# Fitting a nanobody to a bacterial SUF Fe-S cluster assembly protein

A proline at the end of a short acidic loop segment marks this site on a bacterial SUF system Fe-S cluster assembly protein. The site also takes in a tryptophan, methionines and a phenylalanine near the chain's end.

Target: MTDSPEPLEGAPLIAPSTTDHPLYDKVTEACRTVYDPEIPVNIYDLGLIYTVDISEENDVKIMMTLTAPGCPVAGDMPGWVAEAVEPLDGVKTVDVQLTWEPPWGMDMMSDEARLELGFM

Starting nanobody: QVQLQESGGGLVQAGGSLRLSCAASGSVSRRRVMTWYRQAPGKQREWVATMLTPSLIFYASSVEGRFTLSRDNAKNTVYLQMNSLKPEDTAVYYCNLYQRGEHYWGQGTQVTVSS

Structure prediction before any mutation:
């Protein structure tokens, strides 16, 4: 039984995602290869990717957050996301930006990730 | 290839305290999630607390404010400090470790709270 929405929805400061772009699935799958140093769930299912916007010219803009502002090695994650997306066929440019609004919370994880981690 | 051993259970009077330990051995990953569950006789297993990271800890509403989860990385051990214990906390407590797509379970430790 699943009642899960998508991991990221409608945050007030985040631009809408371009989910109908041909590259969207490839970009989000690339994000699923990126992990927080301490958490055994990829950052997309963890809910750290707030938006993925891809222009008609295949310029990729990603807004993301971290689980906490003070995580010392997690600050490198925007670079890791860019490195995962840049080599994809068809991608022209990649711009990954951090935001702290809204702050990340456990409810941003996908239902599958929450079940896998043992939250009920 | 991870083994978990719970310890620290026992009999305690209501209002008392216990500290449970869950020691992990084997190939323990830096990327791990530690969870405590409990199961009373005839009841379904109940989620108690999860440490997603040492700074991101979540508790069931029934135990919040009374139980505290902590971790000693050098010993690969998670502790559940249980204060203000109630008879309804009586259960077998199970530790779970999630890493690399796999769940590992301990054998459980009995906690009995007498009134």
């Amino acid at each position: 039984m699943t009642d899960s929405p998508e991991p990221l929805e409608g945050a007030p400061l985040i631009a809408p995602s371009t989910t109908d772009h041909p590259l969207y699935d490839k970009v989000t799958e690339a994000c699923r290869t990126v992990y927080d140093p301490e958490i055994p769930v990829n950052i997309y299912d963890l809910g750290l990717i707030y938006t993925v916007d891809i222009s008609e010219e295949n310029d990729v803009k990603i807004m993301m957050t971290l689980t906490a502002p003070g995580c010392p090695v997690a600050g490198d994650m925007p670079g890791w996301v860019a490195e995962a997306v840049e080599p994809l066929d068809g991608v022209k440019t990649v711009d990954v930006q951090l935001t702290w609004e809204p702050p990340w919370g456990m409810d941003m994880m996908s239902d599958e990730a929450r079940l896998e981690l043992g939250f009920m | 290839q991870v083994q978990l051993q719970e310890s620290g259970g026992g009999l305690v009077q209501a209002g008392g305290s216990l500290r449970l330990s869950c020691a992990a051995s084997g190939s323990v990953s830096r990327r791990r999630v530690m969870t405590w569950y409990r199961q009373a006789p005839g009841k379904q297993r109940e989620w108690v607390a999860t440490m997603l990271t040492p700074s991101l800890i979540f508790y069931a509403s029934s135990v919040e404010g009374r139980f505290t989860l902590s971790r000693d990385n050098a010993k690969n051990t998670v502790y559940l400090q249980m204060n203000s214990l109630k008879p309804e906390d009586t259960a077998v407590y199970y530790c779970n470790l999630y890493q690399r797509g796999e769940h590992y379970w301990g054998q459980g430790t009995q906690v009995t709270v007498s009134s």

All structures and outcomes here are computed, and none has been tested experimentally. Numbering runs sequentially along each chain, not by an antibody scheme. Each step makes swaps in the working design, the best binder so far, and is compared with it. Only favored steps carry forward.

## 1. R32Y

What happens when tyrosine replaces Arg32 in CDR1?

Prediction: R32Y is expected to reduce affinity greatly. The arginine only grazes target Glu38 and Pro40, yet the variant has no reliable placement. Such light contacts do not explain the loss.

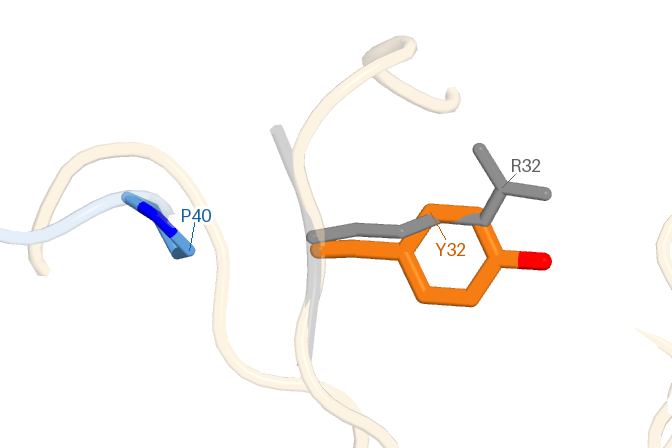
R32Y near target Pro40, with the old side chain gray, the new one orange and target residues blue. Here and below, any dashes link polar atoms that lie close in one sampled model; the text goes by what most predictions agree on, which may be fewer bonds.

## 2. R31N

Can asparagine stand in for Arg31 in CDR1?

Prediction: The calculation strongly disfavors R31N. Arginine hydrogen-bonds to the backbone of target Asp36 and lies along Pro37, Glu38, Ile39 and Pro40. With asparagine the pose is uncertain, probably because a short, neutral side chain cannot cover this acidic loop.

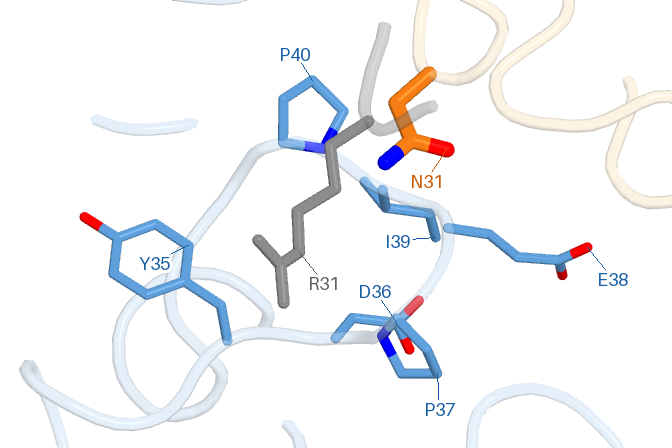
R31N beside target Tyr35 through Pro40.

## 3. R30L

How does leucine fare in place of CDR1's Arg30?

Prediction: R30L is expected to reduce affinity. Arginine brushes target Pro37 and Glu38, while leucine brushes only Glu38. Losing positive charge near the acidic loop may matter more than that small change.

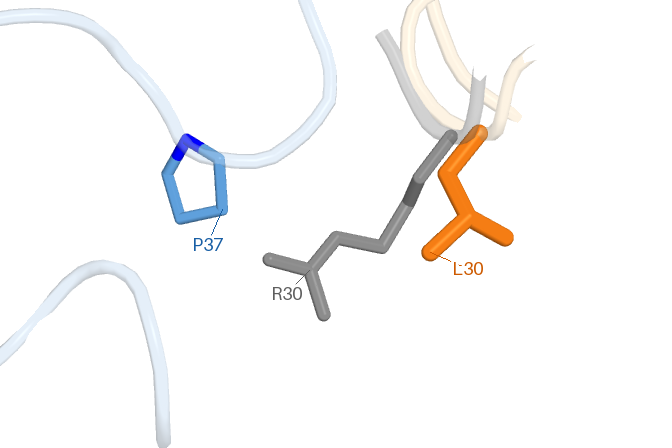
R30L near target Pro37.

## 4. L52Y/Y98L/R100D

What follows from changing CDR2 and CDR3 together?

Prediction: L52Y/Y98L/R100D is heavily disfavored, and no dependable complex emerges. Beforehand, binder Leu52 rests on target Ile39 and Leu117, binder Tyr98 meets target Pro40, Glu116 and Leu117, and binder Arg100 has no lasting contact. No single swap can be blamed.

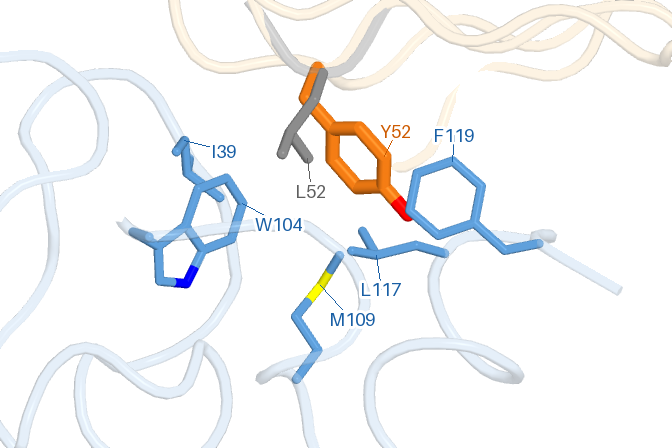
L52Y, overlaid on the earlier pose, with target Ile39, Trp104, Met109, Leu117 and Phe119.

## 5. V28I/L56A

What comes of enlarging CDR1's Val28 while trimming CDR2's Leu56?

Prediction: V28I/L56A is expected to enhance affinity and becomes the working design. Position 28 has no steady contact either way. Leu56 sits against target Thr67 and Trp104, whereas alanine only skims Thr67. Binder Leu52 now reaches target Trp104 and Met109, and framework Trp47 shifts from target Phe119 to Met106. The trim may let neighbors settle, though neither swap is tested alone.

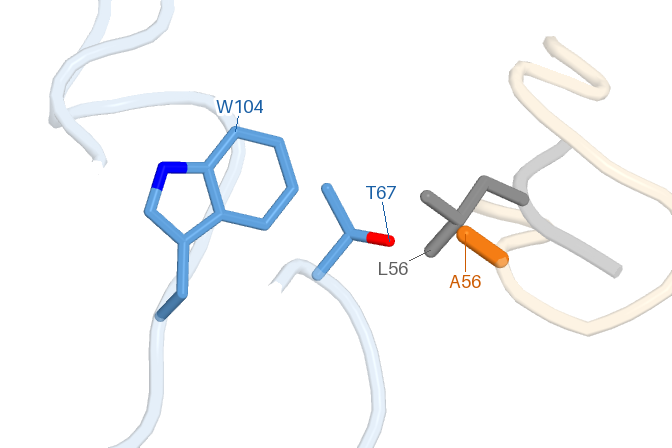
L56A beside target Thr67 and Trp104.

## 6. Y98N

How does a small polar side chain serve at CDR3's Tyr98?

Prediction: Y98N is expected to reduce affinity sharply. Tyrosine presses against target Pro40, Glu116 and Leu117 and hydrogen-bonds to Glu116. Asparagine yields no convincing pose, suggesting that it is too short to bridge loop and helix.

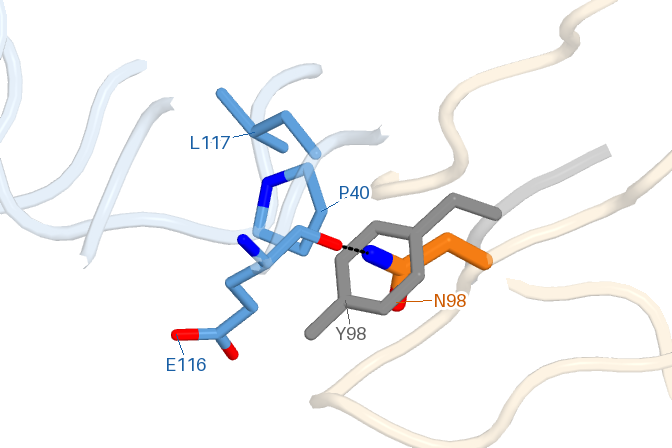
Y98N with target Pro40, Glu116 and Leu117.

## 7. F58G/H103R

What if CDR2's Phe58 becomes glycine and CDR3's His103 becomes arginine?

Prediction: The calculation disfavors F58G/H103R. Phenylalanine covers target Trp104 and Met106, while glycine scarcely reaches Met106. Arginine keeps histidine's hydrogen bond to the target Glu116 backbone but loses its packing against Leu117. Binder Trp47 returns from target Met106 to Phe119. Reduced nonpolar contact is a plausible cause.

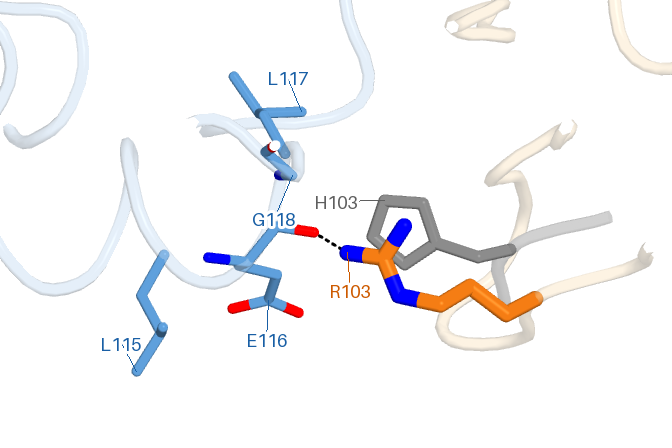
H103R beside target Leu115 through Gly118.

## 8. R31N/R32Y

How do these CDR1 swaps behave as a pair?

Prediction: R31N/R32Y is strongly disfavored. The binder has no trustworthy placement, as with each swap alone. Losing Arg31's hold along target Asp36 through Pro40 probably contributes.

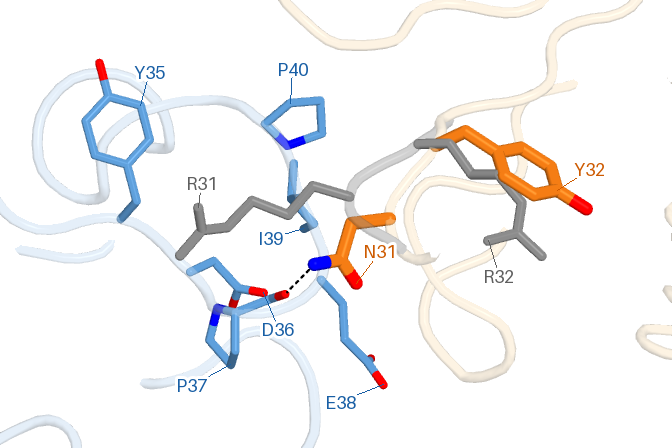
R31N/R32Y beside target Tyr35 through Pro40.

## 9. R31Y

Can a large aromatic side chain take over from binder Arg31?

Prediction: R31Y is expected to reduce affinity severely. Arginine's contacts along the acidic loop give way to an unresolved pose. Since asparagine also fares poorly, the position seems to need arginine's flexible reach, its charge or both.

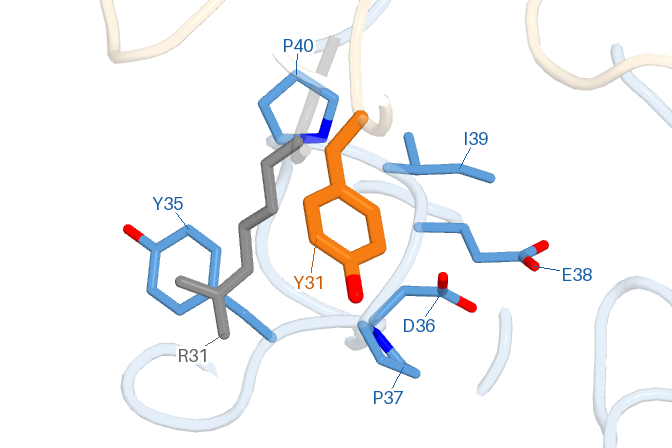
R31Y beside target Tyr35 through Pro40.

## 10. R32K/T35F/S55N

What do lysine and phenylalanine in CDR1 do alongside asparagine in CDR2?

Prediction: R32K/T35F/S55N is disfavored by a wide margin. Lys32 gains a backbone hydrogen bond with target Glu38, and Asn55 skims target Gly70 and Pro72 as well as Ala68. Phe35 leans on target Leu117, where threonine only grazed Phe119. However, binder Val33 loses target Leu117, and binder Leu52 loses target Met109. The new ring may displace existing packing.

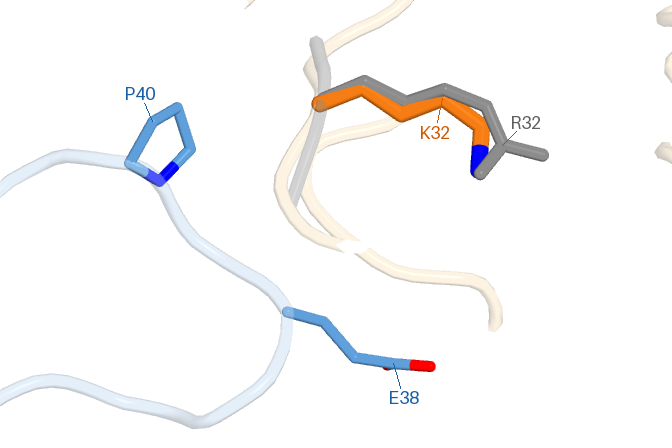
R32K near target Glu38 and Pro40.

## 11. T50V

What changes when a methyl replaces the hydroxyl of CDR2's Thr50?

Prediction: The calculation favors T50V, which joins the working design. Valine keeps threonine's contact with target Phe119 and adds Met106, while binder Trp47 regains target Phe119. A nonpolar side chain of nearly the same size probably suits this greasy patch better.

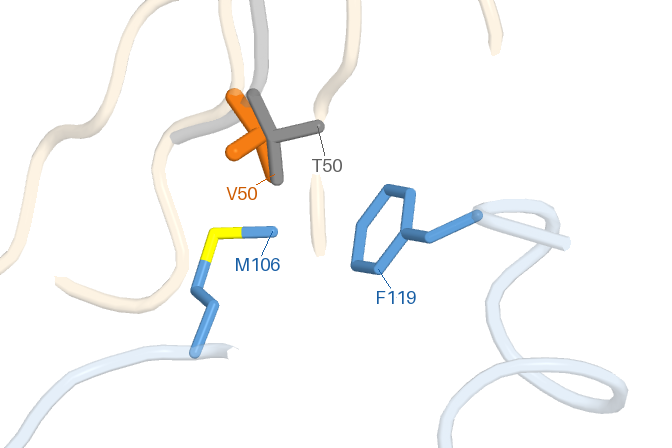
T50V with target Met106 and Phe119.

## 12. L52A/P54I/F58Y

How does the design respond to these CDR2 swaps?

Prediction: L52A/P54I/F58Y is expected to reduce affinity greatly. In the working design, Leu52 and Phe58 both meet target Trp104, Phe58 also meets target Met106, and Pro54 just reaches target Glu38. The variant cannot be placed reliably, perhaps because packing around the tryptophan is disrupted.

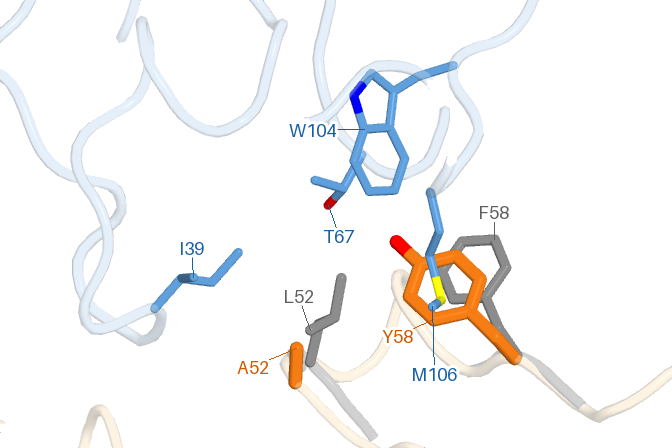
F58Y and L52A, overlaid on the earlier pose, with target Ile39, Thr67, Trp104 and Met106.

## 13. T35H

What does histidine do in place of binder Thr35?

Prediction: T35H is strongly disfavored. Threonine hardly touches target Phe119, whereas histidine packs against Gly118 and Phe119 and hydrogen-bonds to the backbones of Leu117 and Gly118. Meanwhile, binder Arg31 loses target Asp36, Pro37 and Glu38. As with phenylalanine here, bulk seems to buy local contacts at a cost elsewhere.

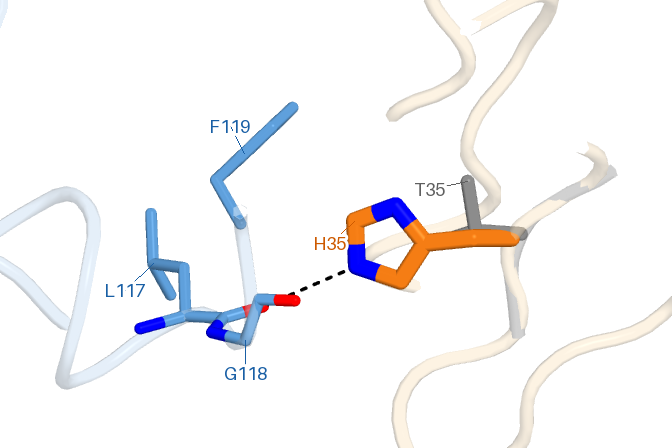
T35H, with the old binder overlaid on the new pose, beside target Leu117, Gly118 and Phe119.

## 14. R30K/R31N/Y98W

What results from replacing these CDR1 arginines while enlarging CDR3's Tyr98?

Prediction: A large reduction in affinity is expected from R30K/R31N/Y98W. Lys30 makes no steady contact. Asn31 hydrogen-bonds to the target Pro37 backbone and meets Glu38, covering less of the loop than arginine. Trp98 keeps tyrosine's packing partners but lacks its hydrogen bond to target Glu116. Binder residues 32 and 33 also lose contacts, so the causes cannot be separated.

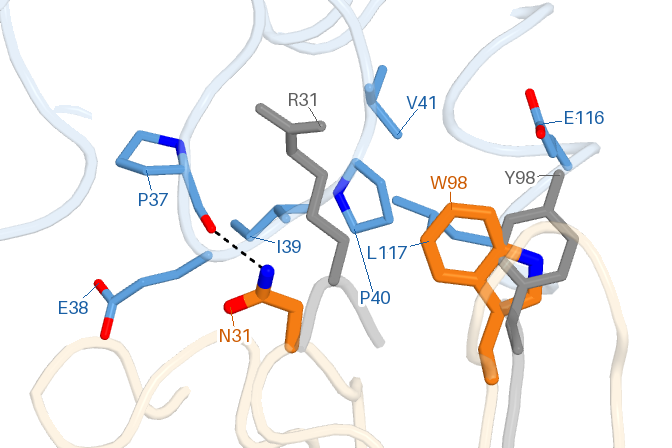
R31N and Y98W with target Pro37 through Val41, Glu116 and Leu117.

## 15. R32Y/V33I/G101S

What if tyrosine at binder position 32 comes with a neighboring isoleucine and a CDR3 serine?

Prediction: R32Y/V33I/G101S is expected to enhance affinity and becomes the working design. Tyr32 keeps the backbone-to-backbone hydrogen bond that arginine by now makes with target Glu38. Ile33, like valine, sits on target Pro40 and Leu117, perhaps filling the space better. Ser101 adds a faint touch on target Glu116. R32Y alone is strongly disfavored in step 1, so its effect apparently depends on the surrounding sequence.

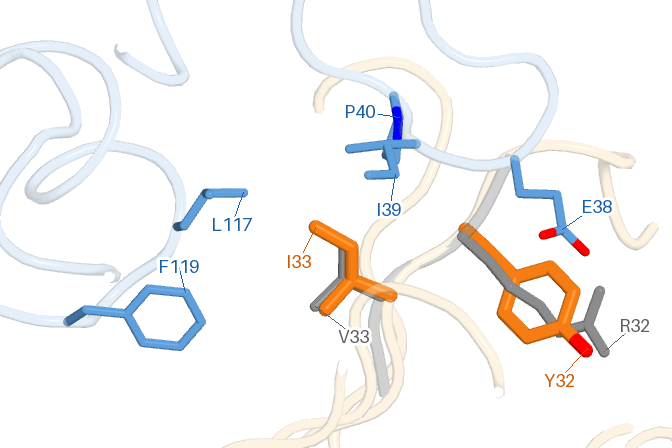
V33I and R32Y with target Glu38, Ile39, Pro40, Leu117 and Phe119.

## 16. R30S/Y98K

What happens when CDR1 loses a positive charge and CDR3 gains one?

Prediction: The calculation heavily disfavors R30S/Y98K and finds no secure pose. Binder Arg30 only brushes the loop, while Tyr98 spans target Pro40, Glu116 and Leu117. Lysine could in principle pair with the glutamate, but probably cannot replace the ring's packing.

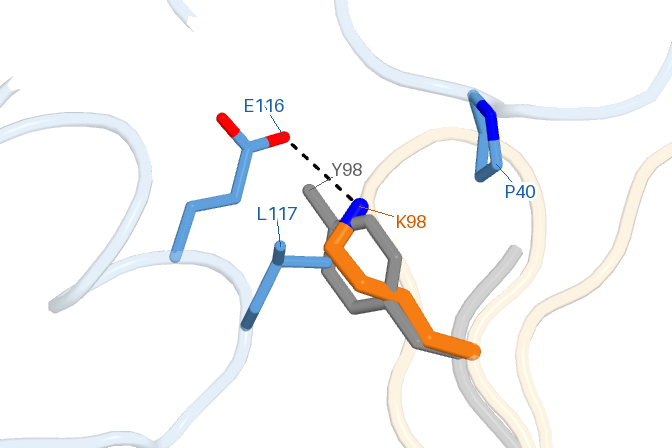
Y98K with target Pro40, Glu116 and Leu117.

## 17. T35F/F58L/H103I

How does a nonpolar swap in each CDR fare?

Prediction: T35F/F58L/H103I is expected to reduce affinity steeply, and the pose is uncertain. The swaps add bulk near target Phe119, remove the ring lying on Trp104 and Met106, and replace the histidine hydrogen-bonded to the Glu116 backbone. Any of these could contribute.

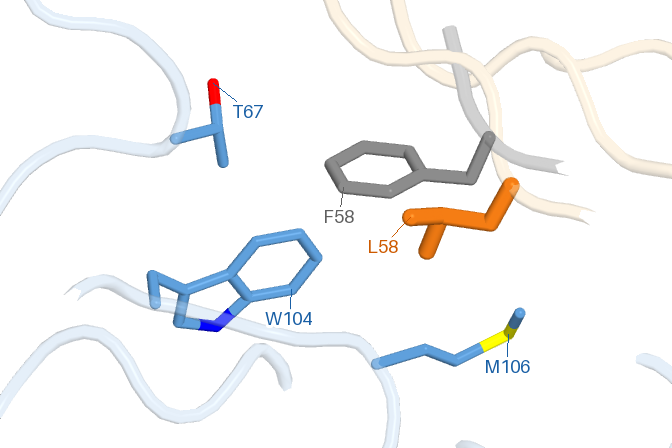
F58L near target Thr67, Trp104 and Met106.

## 18. V50Y

What does an aromatic ring do at CDR2's Val50?

Prediction: V50Y is strongly disfavored. Valine fits against target Met106 and Phe119, but tyrosine leaves no credible complex. Because the smaller threonine also fits, crowding is the likely reason.

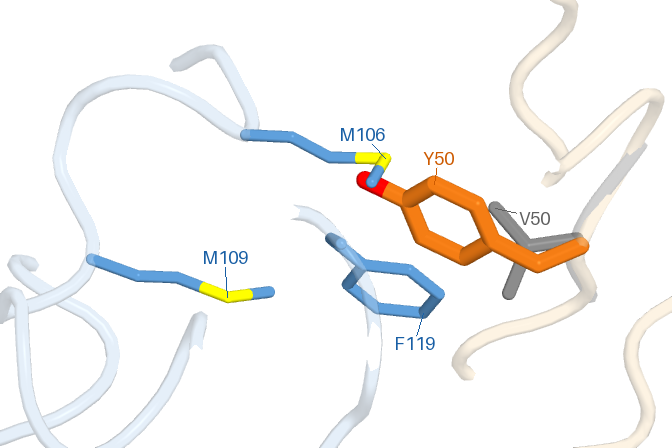
V50Y, overlaid on the earlier pose, with target Met106, Met109 and Phe119.

## 19. Y32G/H103Y

What if CDR1 gives up a tyrosine and CDR3 receives one?

Prediction: Y32G/H103Y is expected to reduce affinity greatly. Beforehand, Tyr32 pairs backbones with target Glu38, and His103 engages target Glu116 and Leu117. Afterward, no pose is dependable. Glycine may loosen CDR1, or tyrosine may crowd the target helix.

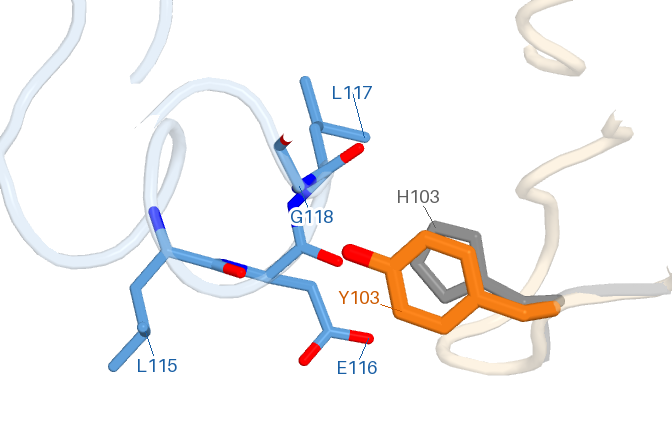
H103Y, overlaid on the earlier pose, beside target Leu115 through Gly118.

## The final design

The best design comes from step 15 and carries V28I/R32Y/V33I/T50V/L56A/G101S. The calculation strongly favors it over the start and places it confidently on the target.

Final nanobody: QVQLQESGGGLVQAGGSLRLSCAASGSISRRYIMTWYRQAPGKQREWVAVMLTPSAIFYASSVEGRFTLSRDNAKNTVYLQMNSLKPEDTAVYYCNLYQRSEHYWGQGTQVTVSS

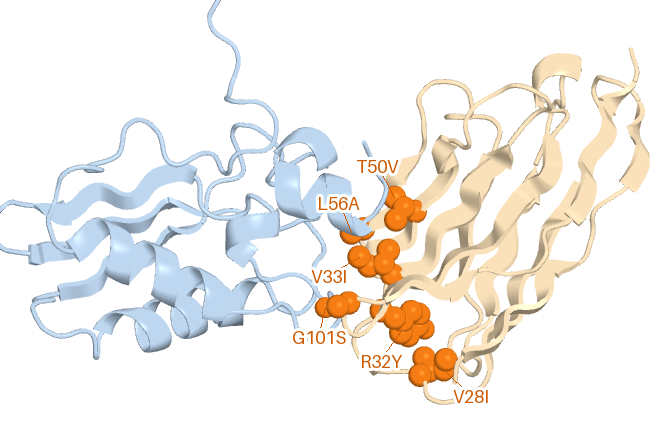
The final complex, with the target pale blue, the binder pale orange and side chains that differ from the start as orange spheres.

## What this target wants

Along the target's acidic loop, the predictions favor arginine at binder position 31, with another at 30. Position 32 bonds through its backbone, and its preferred side chain appears to depend on context. Against target Pro40 and Leu117, they favor a branched nonpolar residue at binder position 33 and tyrosine at 98, which also hydrogen-bonds to target Glu116. Binder His103 and framework Tyr37 hold the nearby target backbone, though Tyr37 is never varied.

Over target Trp104, Met106, Met109 and Phe119, the favored binder surface is nonpolar: Trp47, a compact Val50, Leu52 and Phe58, with a small Ala56 alongside.

The predictions argue against replacing binder Arg31 or Tyr98, adding bulk at 35 or 50, and combinations that disturb Leu52, Phe58 or His103. Added contacts appear to help only when the hold on the acidic loop and the surrounding packing survive.